Engineer: The chemical problem at this site is to cover exposed hydrophobic side chains on the target's helices while accommodating the charged ones beside them. The target is a putative PIN-family toxin component from DPANN archaea, and the starting design is a 73-residue helical minibinder.

Target: MKVVLDTNVLVSATFWSVPSFQIMRLIDESKLELILSKDILIEYDFVVRSNEILDKITTMQQLAIAGAIQKILLKAKIIEPKIKLNVVKADPDDNIIIEAAVEGGADFIVSQDKHLTDLVAYGNIKILKPIEFLKILEREK

Starting design: QSEEELPDEIVHPIAERYRGVIEEVLRENPDMARQVSKISDKDEFIRVARKYLGDDPYILEFFYKGYQYLKSQ

Folding the sequences together gives this model.
Amino acid sequence: MKVVLDTNVLVSATFWSVPSFQIMRLIDESKLELILSKDILIEYDFVVRSNEILDKITTMQQLAIAGAIQKILLKAKIIEPKIKLNVVKADPDDNIIIEAAVEGGADFIVSQDKHLTDLVAYGNIKILKPIEFLKILEREK
Amino acid sequence: QSEEELPDEIVHPIAERYRGVIEEVLRENPDMARQVSKISDKDEFIRVARKYLGDDPYILEFFYKGYQYLKSQ
């Protein structure tokens, strides 16, 4: 089962926020395959190093970000999509998520972003909130 | 254990980018810093560091490899 996480889901997982953290545990355990692009990683790195974040976190939390980046780089399949999409006109960063999912052959996109979740799907790729995605995985037991 | 060794080409750029954070962790934990400065064995280093930094294997592995890299610079 292949999944793309949007940038904010990756960020919330870095700070141990449920449910995003539970999804990252499944990836760490190799129960899910994480698909990322370099563009998603660049956006993630920019967000976690922003003054908005750094002003609110401890030195230990900053060390945890470094550890999370290494976990992501070790566990994720990193791709460089060659397609460009304009599915979400209001936010180009959301199209980066869809491009990664399409090019990477993902089964799911996990996002809290209303622009993405309102699509419900893109072709065979289902778009779900983190809590909805976990409920599907529990039911498949 | 179940932890894989992290490649240097992943660790070294991150360690440079987070050098100030590693240094501040050492300054905030002087007893840990004194102990780990004398330890070359990875398992012993991580055993000491775990007492101060918690049980996350990716944080501990990063800290160990980052410390070794920055010390070698």
């Amino acid at each position: 089962m292949k999944v793309v996480l949007d940038t904010n889901v990756l960020v919330s997982a870095t700070f141990w926020s449920v449910p995003s953290f539970q999804i990252m545990r499944l990836i760490d355990e190799s129960k899910l395959e994480l698909i990322l692009s370099k563009d998603i990683l660049i956006e993630y790195d920019f967000v976690v190093r922003s003054n908005e974040i750094l002003d609110k976190i401890t030195t230990m939390q900053q060390l945890a970000i470094a550890g999370a980046i290494q976990k992501i780089l070790l566990k994720a399949k990193i791709i460089e999509p060659k397609i460009k999409l304009n599915v979400v006109k209001a936010d180009p960063d959301d199209n980066i998520i869809i491009e990664a999912a399409v090019e990477g052959g993902a089964d799911f996109i996990v996002s809290q972003d209303k622009h993405l979740t309102d699509l419900v799907a893109y072709g065979n790729i289902k778009i779900l909130k983190p809590i909805e995605f976990l409920k599907i995985l529990e039911r498949e037991k | 254990q179940s932890e894989e060794e992290l490649p240097d080409e992943i660790v070294h750029p991150i360690a440079e980018r987070y050098r100030g954070v590693i240094e501040e962790v050492l300054r905030e934990n002087p007893d840990m810093a004194r102990q780990v400065s004398k330890i070359s064995d990875k398992d012993e280093f991580i055993r000491v560091a775990r007492k101060y930094l918690g049980d996350d294997p990716y944080i501990l592995e990063f800290f160990y490899k980052g410390y070794q890299y920055l010390k070698s610079q």

Analyst: All structures and outcomes here come from computer prediction, and none is measured. Each candidate is compared with the template, the best design so far.

Engineer: What do you predict for target engagement with L53F and F63K?

Analyst: Probably far weaker engagement, with no reliable pose. In the template, L53 in the binder's third helix rests on target M60, and F63 in its fourth on target L63. Lysine puts a charge on a hydrophobic contact, a plausible cost, though the added bulk at 53 could also matter.

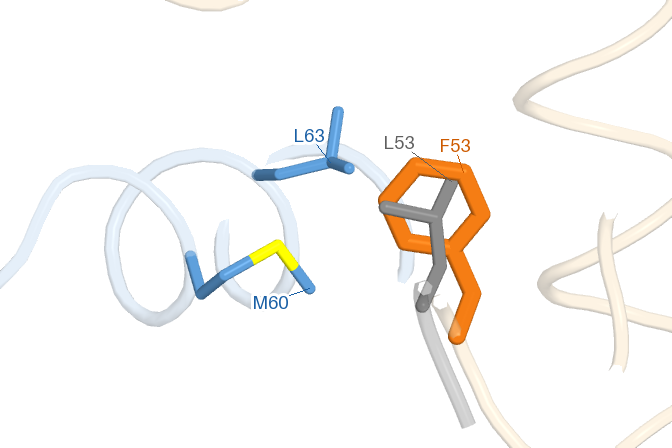
L53F laid onto the template's pose near target M60 and L63, with the old side chain gray, the new one orange and target residues blue. The close-ups each come from a single predicted structure, whose polar contacts are dashed; some don't hold up in repeat predictions, and the text doesn't count them.

Engineer: Would binding be better or worse after E4W, V21D and F62I?

Analyst: Much worse, apparently, and the model finds no convincing placement. In the first helix, E4 only grazes target L74, but V21 sits against target Q62 and L63, where a carboxylate could be costly to bury. Isoleucine also has less reach than F62, which spans target L63, A66 and Q70.

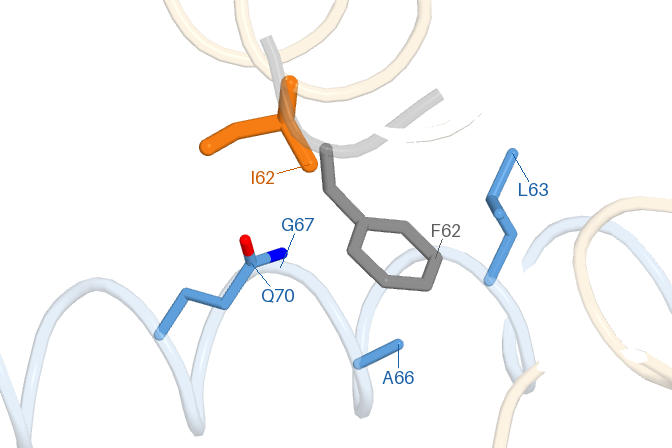
F62I laid onto the template's pose near target L63, A66 and Q70.

Engineer: Do Y18V and E28N render the binder less effective?

Analyst: Yes, far less effective in the prediction, again without a trustworthy pose. Y18 lies against target R49, A66 and I69, while E28 hydrogen-bonds to target T59. Both first-helix replacements are shorter and may fall short of those partners.

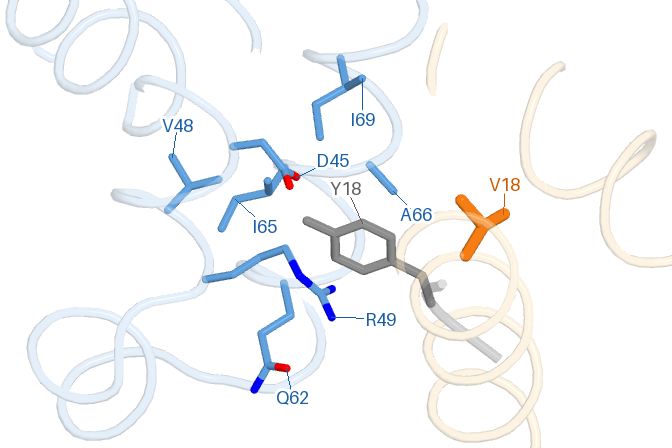
Y18V laid onto the template's pose near target R49, A66 and I69.

Engineer: Are R17K and I59N predicted to strengthen or weaken binding?

Analyst: Predicted to weaken it. Lysine keeps arginine's salt bridge to target D45 and its uncomfortable proximity to positive target R49. Asparagine, in the fourth helix, still meets target L63 and A64. With the partners unchanged, my inference is that a polar amide suits that hydrophobic patch poorly.

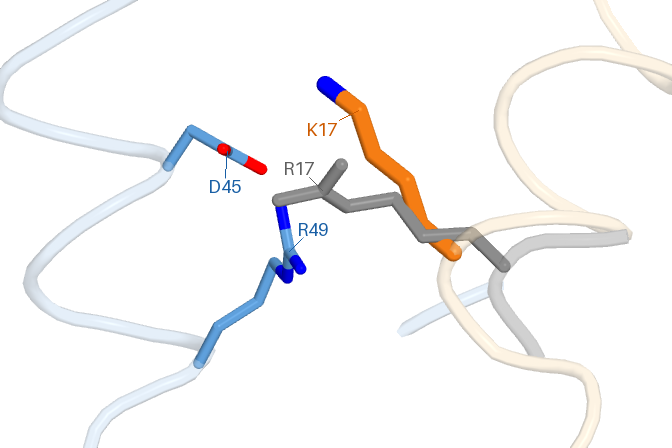
R17K beside target D45 and R49.

Engineer: Are P13Y, I14L and V25F likely to hurt the interaction?

Analyst: No, they should help, and this candidate becomes the template. V25 hardly reaches the target, whereas phenylalanine covers target T59, M60 and L63. Position 14 gives up packing on target A66, I69 and Q70, merely brushing I69. Neither residue at 13 makes steady contact, although removing proline may steady the first helix. The new aromatic packing is an attractive explanation, but it is not isolated.

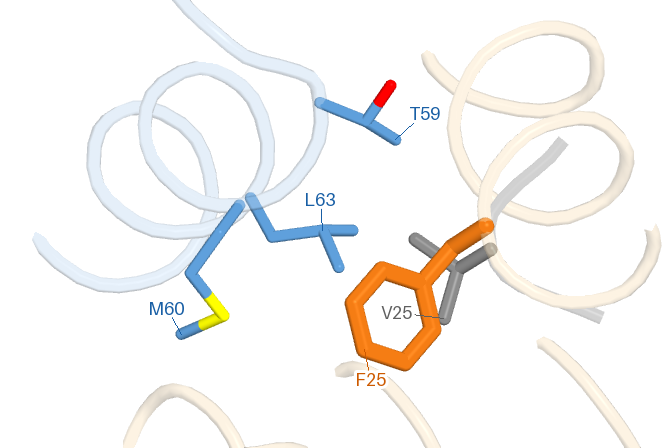
V25F beside target T59, M60 and L63.

Engineer: Would you expect E24R, S40D and I59L to destabilise the complex?

Analyst: No, stability likely stays about the same, so the template stands. Position 24 leans on target T59 with either charge, and loop position 40 has no lasting contact. Leucine at 59 keeps isoleucine's packing on target M60, L63 and A64, consistent with a hydrophobic site that tolerates either shape.

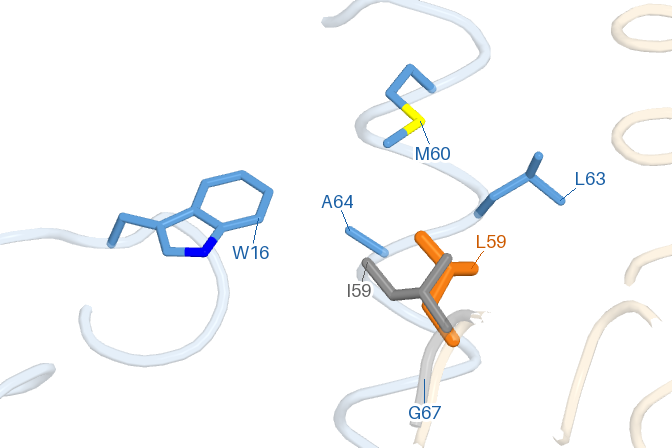
I59L beside target M60, L63 and A64.

Engineer: Predict the consequence of E4Y, E28L and F62L for engagement.

Analyst: Probably much weaker engagement. Y4 gains a backbone hydrogen bond with target Q70, but leucine at 28 cannot hydrogen-bond to target T59. The smaller L62 keeps target A66 and loses L63. These losses seem to outweigh the gain.

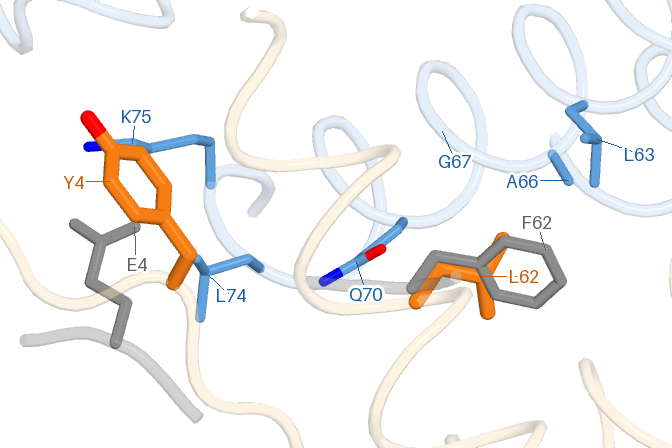
F62L and E4Y with target L63, A66, Q70 and L74.

Engineer: Would the binder do better or worse with L14A and L53Y?

Analyst: Far worse, apparently, with no dependable pose. L14 only skims target I69, so its contacts explain little, though alanine might leave a gap in the binder's own packing. Tyrosine at 53 brings bulk and a hydroxyl to a hydrophobic contact with target M60.

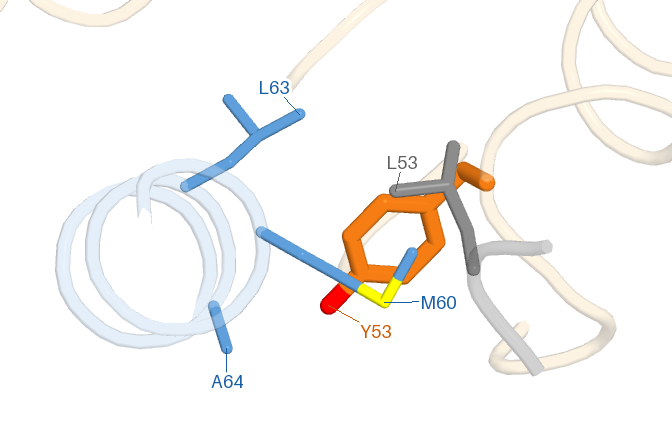
L53Y near target M60, L63 and A64.

Engineer: Do E28P and Y52R make it less effective?

Analyst: Yes, it is predicted to be much less effective. Proline loses the hydrogen bond to target T59 and may distort the end of the first helix, since binder E24 also loses target T59 and binder F25 loses target M60. In the third helix, arginine gives up Y52's faint touch on target M60.

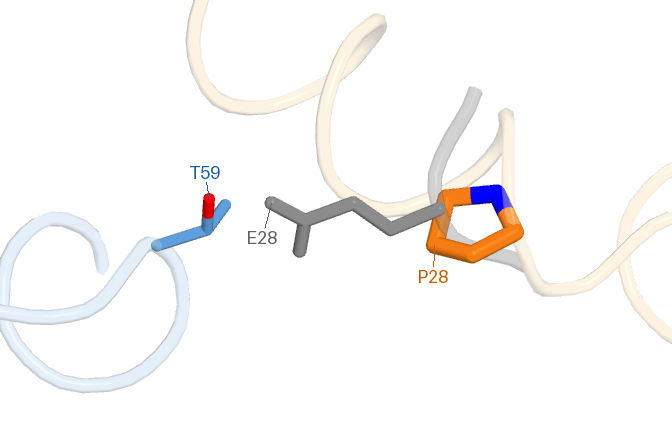
E28P near target T59.

Engineer: Should P7K and R17S strengthen or weaken binding?

Analyst: They are predicted to strengthen it greatly, and this becomes the template. P7 has no steady contact, but lysine packs against target L73 and I78. Serine trades the salt bridge for hydrogen bonds to both target D45 and R49, removing the like-charge pairing with R49.

The start of the first helix also settles differently: binder L6 moves from target Q70, L73 and L74 to the strand at I78, and binder E3 hydrogen-bonds to that residue's backbone. Charge relief and repositioning may both contribute.

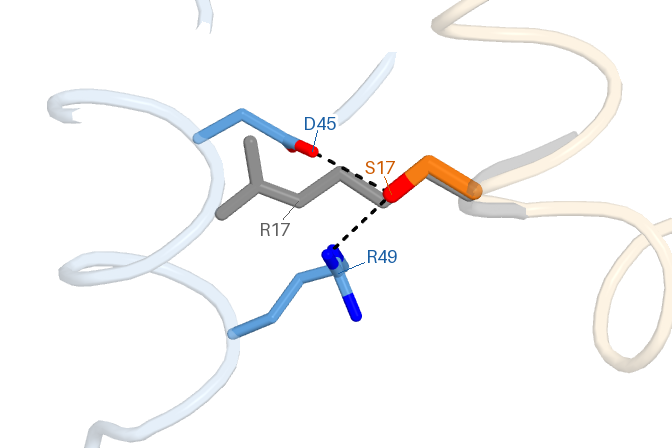
R17S beside target D45 and R49, with the old binder laid onto the new pose.

Engineer: Are K7R and I10V likely to harm the interaction?

Analyst: Yes, they likely hurt it. Arginine exchanges lysine's packing on target L73 and I78 for hydrogen bonds to the backbone of target L73 and A76. Valine keeps I10's partners, target K38, L41 and L73, with less bulk. Reduced hydrophobic coverage could explain the decline.

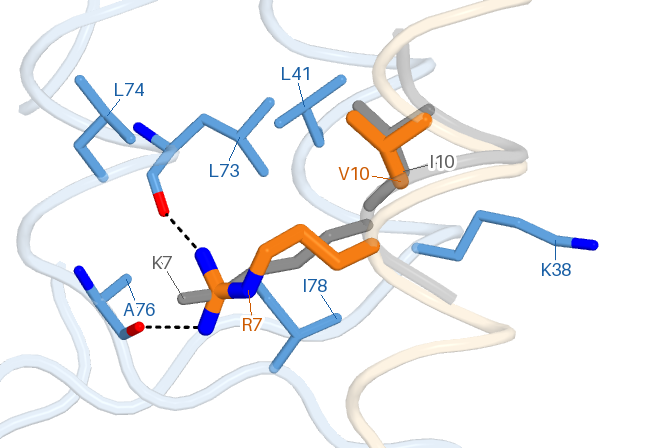
K7R and I10V with target K38, L41, L73, A76 and I78.

Engineer: Would E3P and L14M destabilise the complex?

Analyst: Yes, it is likely destabilised severely. Proline loses E3's hydrogen bond to the backbone of target I78 and most of its packing there. In this template L14 fits against target L41, D45 and I69, and methionine retains only I69. Binder S17 also loses its bond to target D45, suggesting a wider loosening.

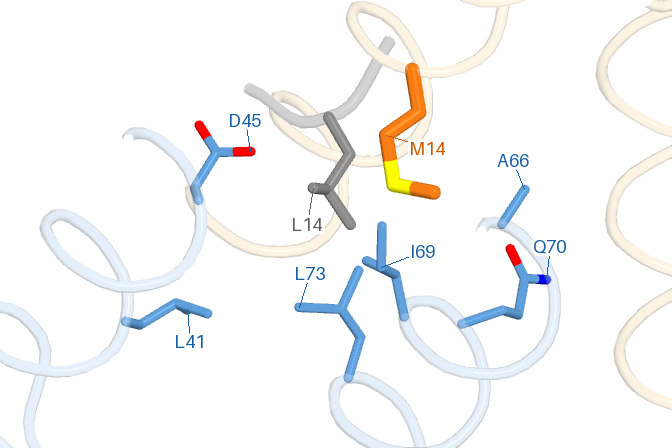
L14M with target L41, D45 and I69.

Engineer: What happens to engagement with I10L and Y18E?

Analyst: Probably little change, and the template stays. Leucine preserves packing on target K38, L41 and L73. Glutamate loses tyrosine's hydrogen bond to target D45 and puts a like charge near it, yet still reaches target R49 and A66. The positive R49, or a new bond from binder K7 to the backbone of target L74, may compensate.

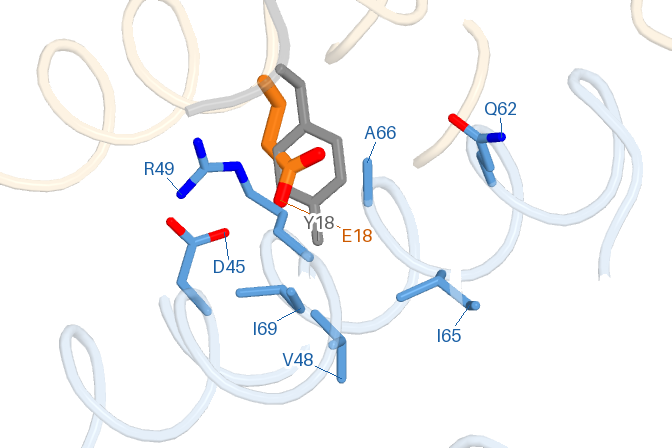
Y18E with target D45, R49 and A66.

Engineer: Is binding better or worse after L14I, S17R and G66A?

Analyst: Worse, apparently. Isoleucine loses target L41. Arginine restores the salt bridge to target D45 but also the positive charge beside target R49, and binder Y13 and Y18 lose their hydrogen bonds to D45. That looks like a poor exchange. Binder position 66, in the fourth helix, makes no steady contact either way.

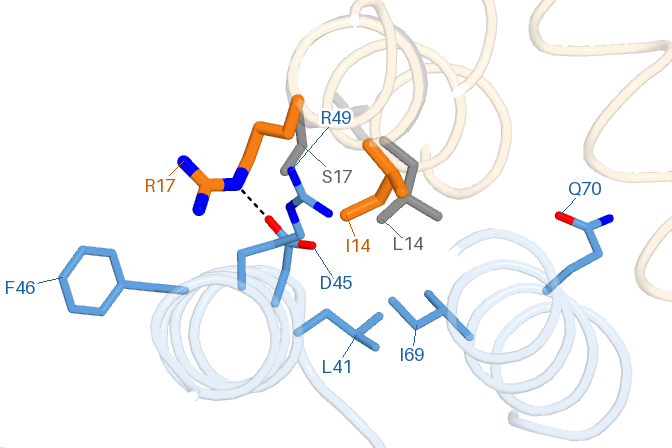
S17R and L14I with target L41, D45, R49 and I69.

Engineer: Do Q1K, E9T and F25Y reduce its effectiveness?

Analyst: Yes, the predicted reduction is large. Terminal position 1 just brushes target E80 in both forms, while threonine loses E9's salt bridge to target K38. Tyrosine keeps F25's partners, target T59, M60 and L63, but adds a hydroxyl to a largely nonpolar patch. Either the lost charge pair or that hydroxyl could be costly.

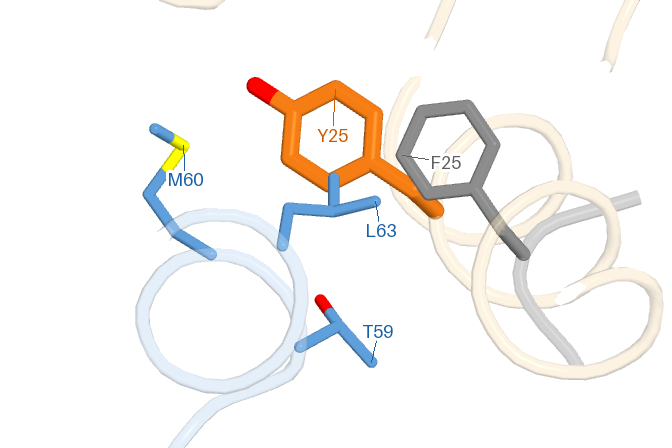
F25Y beside target T59, M60 and L63.

Engineer: Are E3D, L14I and A33G expected to strengthen or weaken binding?

Analyst: Expected to weaken it sharply. Aspartate keeps the charge but seems too short for the hydrogen bond to target I78. Isoleucine trades target L41 and D45 for L73, and neighbouring binder Y13 loses target I42 and its bond to D45. Position 33 has no steady contact, though glycine might loosen the second helix.

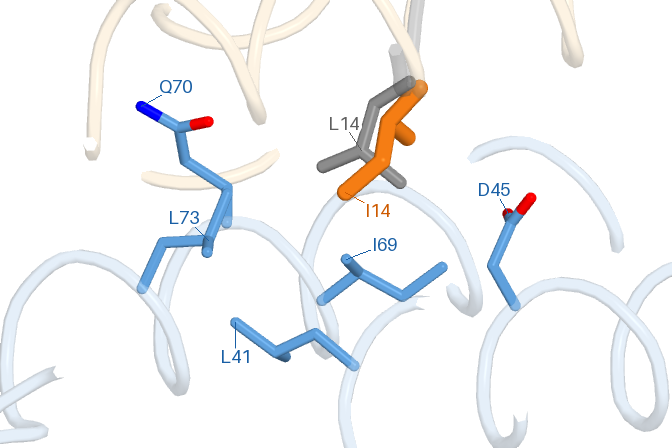
L14I with target L41, D45, I69 and L73.

Engineer: Are S17R and E28Q likely to hurt the interaction?

Analyst: Yes, they likely do. Glutamine preserves the hydrogen bond to target T59, while arginine again pairs with target D45 at the price of sitting near R49. Binder E3 also loses its packing on target I78. I suspect the arginine, although the lost charge at 28 cannot be excluded.

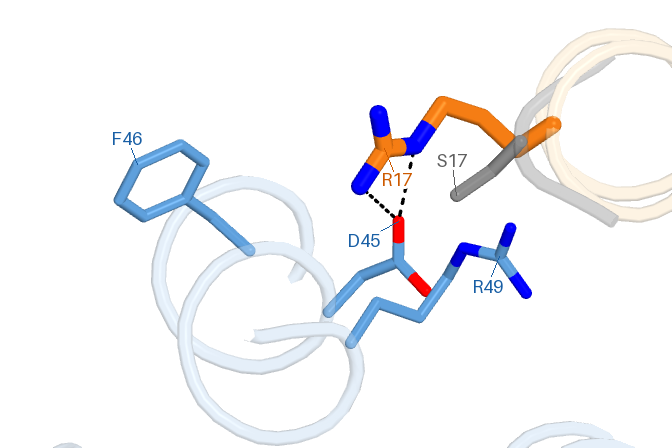
S17R beside target D45 and R49.

Engineer: Would you expect E28H and F62Y to destabilise the complex?

Analyst: Yes, probably by a wide margin. Histidine loses the hydrogen bond to target T59. Tyrosine keeps F62's packing on target L63, A66 and Q70, but its hydroxyl finds no target partner. Farther away, binder E3 loses its bond to target I78, so the helix may be less secure at both ends.

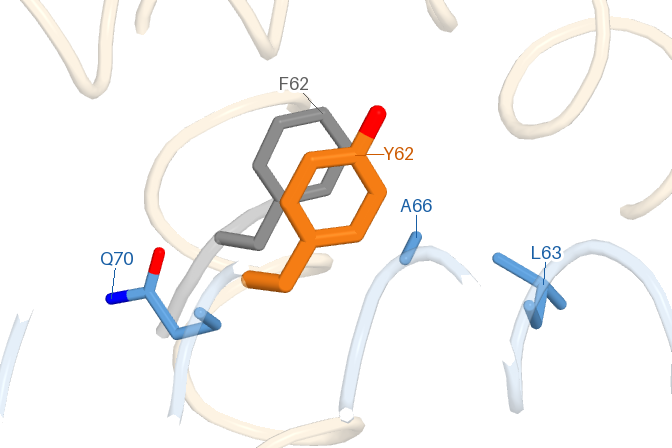
F62Y beside target L63, A66 and Q70.

Engineer: What do you predict for engagement with E3I, S17Y and L53F?

Analyst: Probably weaker engagement. Isoleucine packs on target K38, I78 and I79 but loses the backbone hydrogen bond, and binder L6 leaves the target strand. Tyrosine abandons target D45 and R49 to hydrogen-bond with Q62. F53 reaches target L63 as well as M60, so a ring can fit there. The extra packing seems not to repay the lost polar contacts.

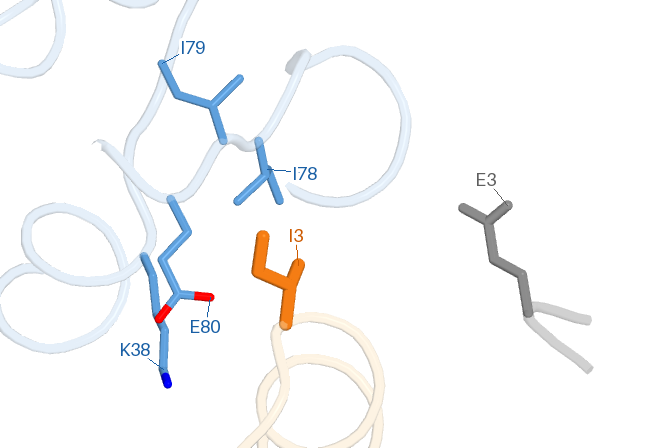
E3I near target K38, I78 and I79, with the old binder laid onto the new pose.

Engineer: Which design is best overall?

Analyst: The one carrying P13Y, I14L and V25F, followed by P7K and R17S. It is predicted to bind far better than the start, with a confidently modelled interface.

Final design: QSEEELKDEIVHYLAESYRGVIEEFLRENPDMARQVSKISDKDEFIRVARKYLGDDPYILEFFYKGYQYLKSQ

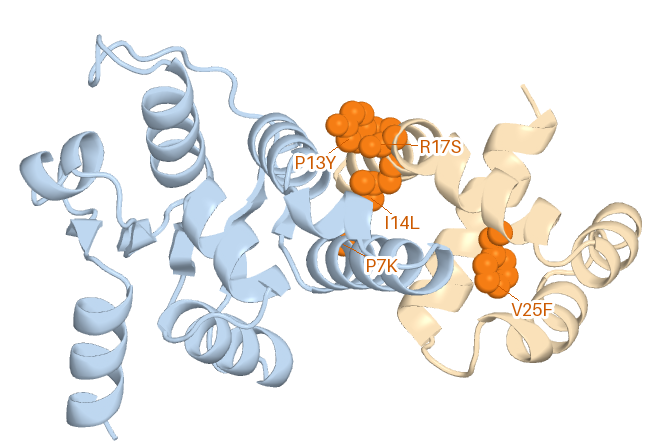
The final complex, with the target pale blue, the binder pale orange and side chains that differ from the start as orange spheres.

Engineer: What does this target want from a binder?

Analyst: The predictions favor a long helix with polar anchors at both ends and hydrophobic packing between, although grouped substitutions leave individual contributions uncertain. At one end, binder E3, L6 and K7 engage the target strand around I78, and binder E9 pairs with target K38. At the other, binder E28 hydrogen-bonds to target T59.

In the middle, they favor isoleucine or leucine at binder position 10 and leucine at 14, against target L41. Small, neutral S17 serves both target D45 and R49, flanked by binder Y13 and Y18, though 18 appears to tolerate glutamate. The patch around target M60 and L63 suits nonpolar side chains: binder V21, F25, L53, F62, F63 and isoleucine or leucine at 59.

They disfavor adding charges or polar groups to that patch, placing a positive residue beside target R49, and shortening or removing the hydrogen-bonding side chains at binder positions 3 and 28.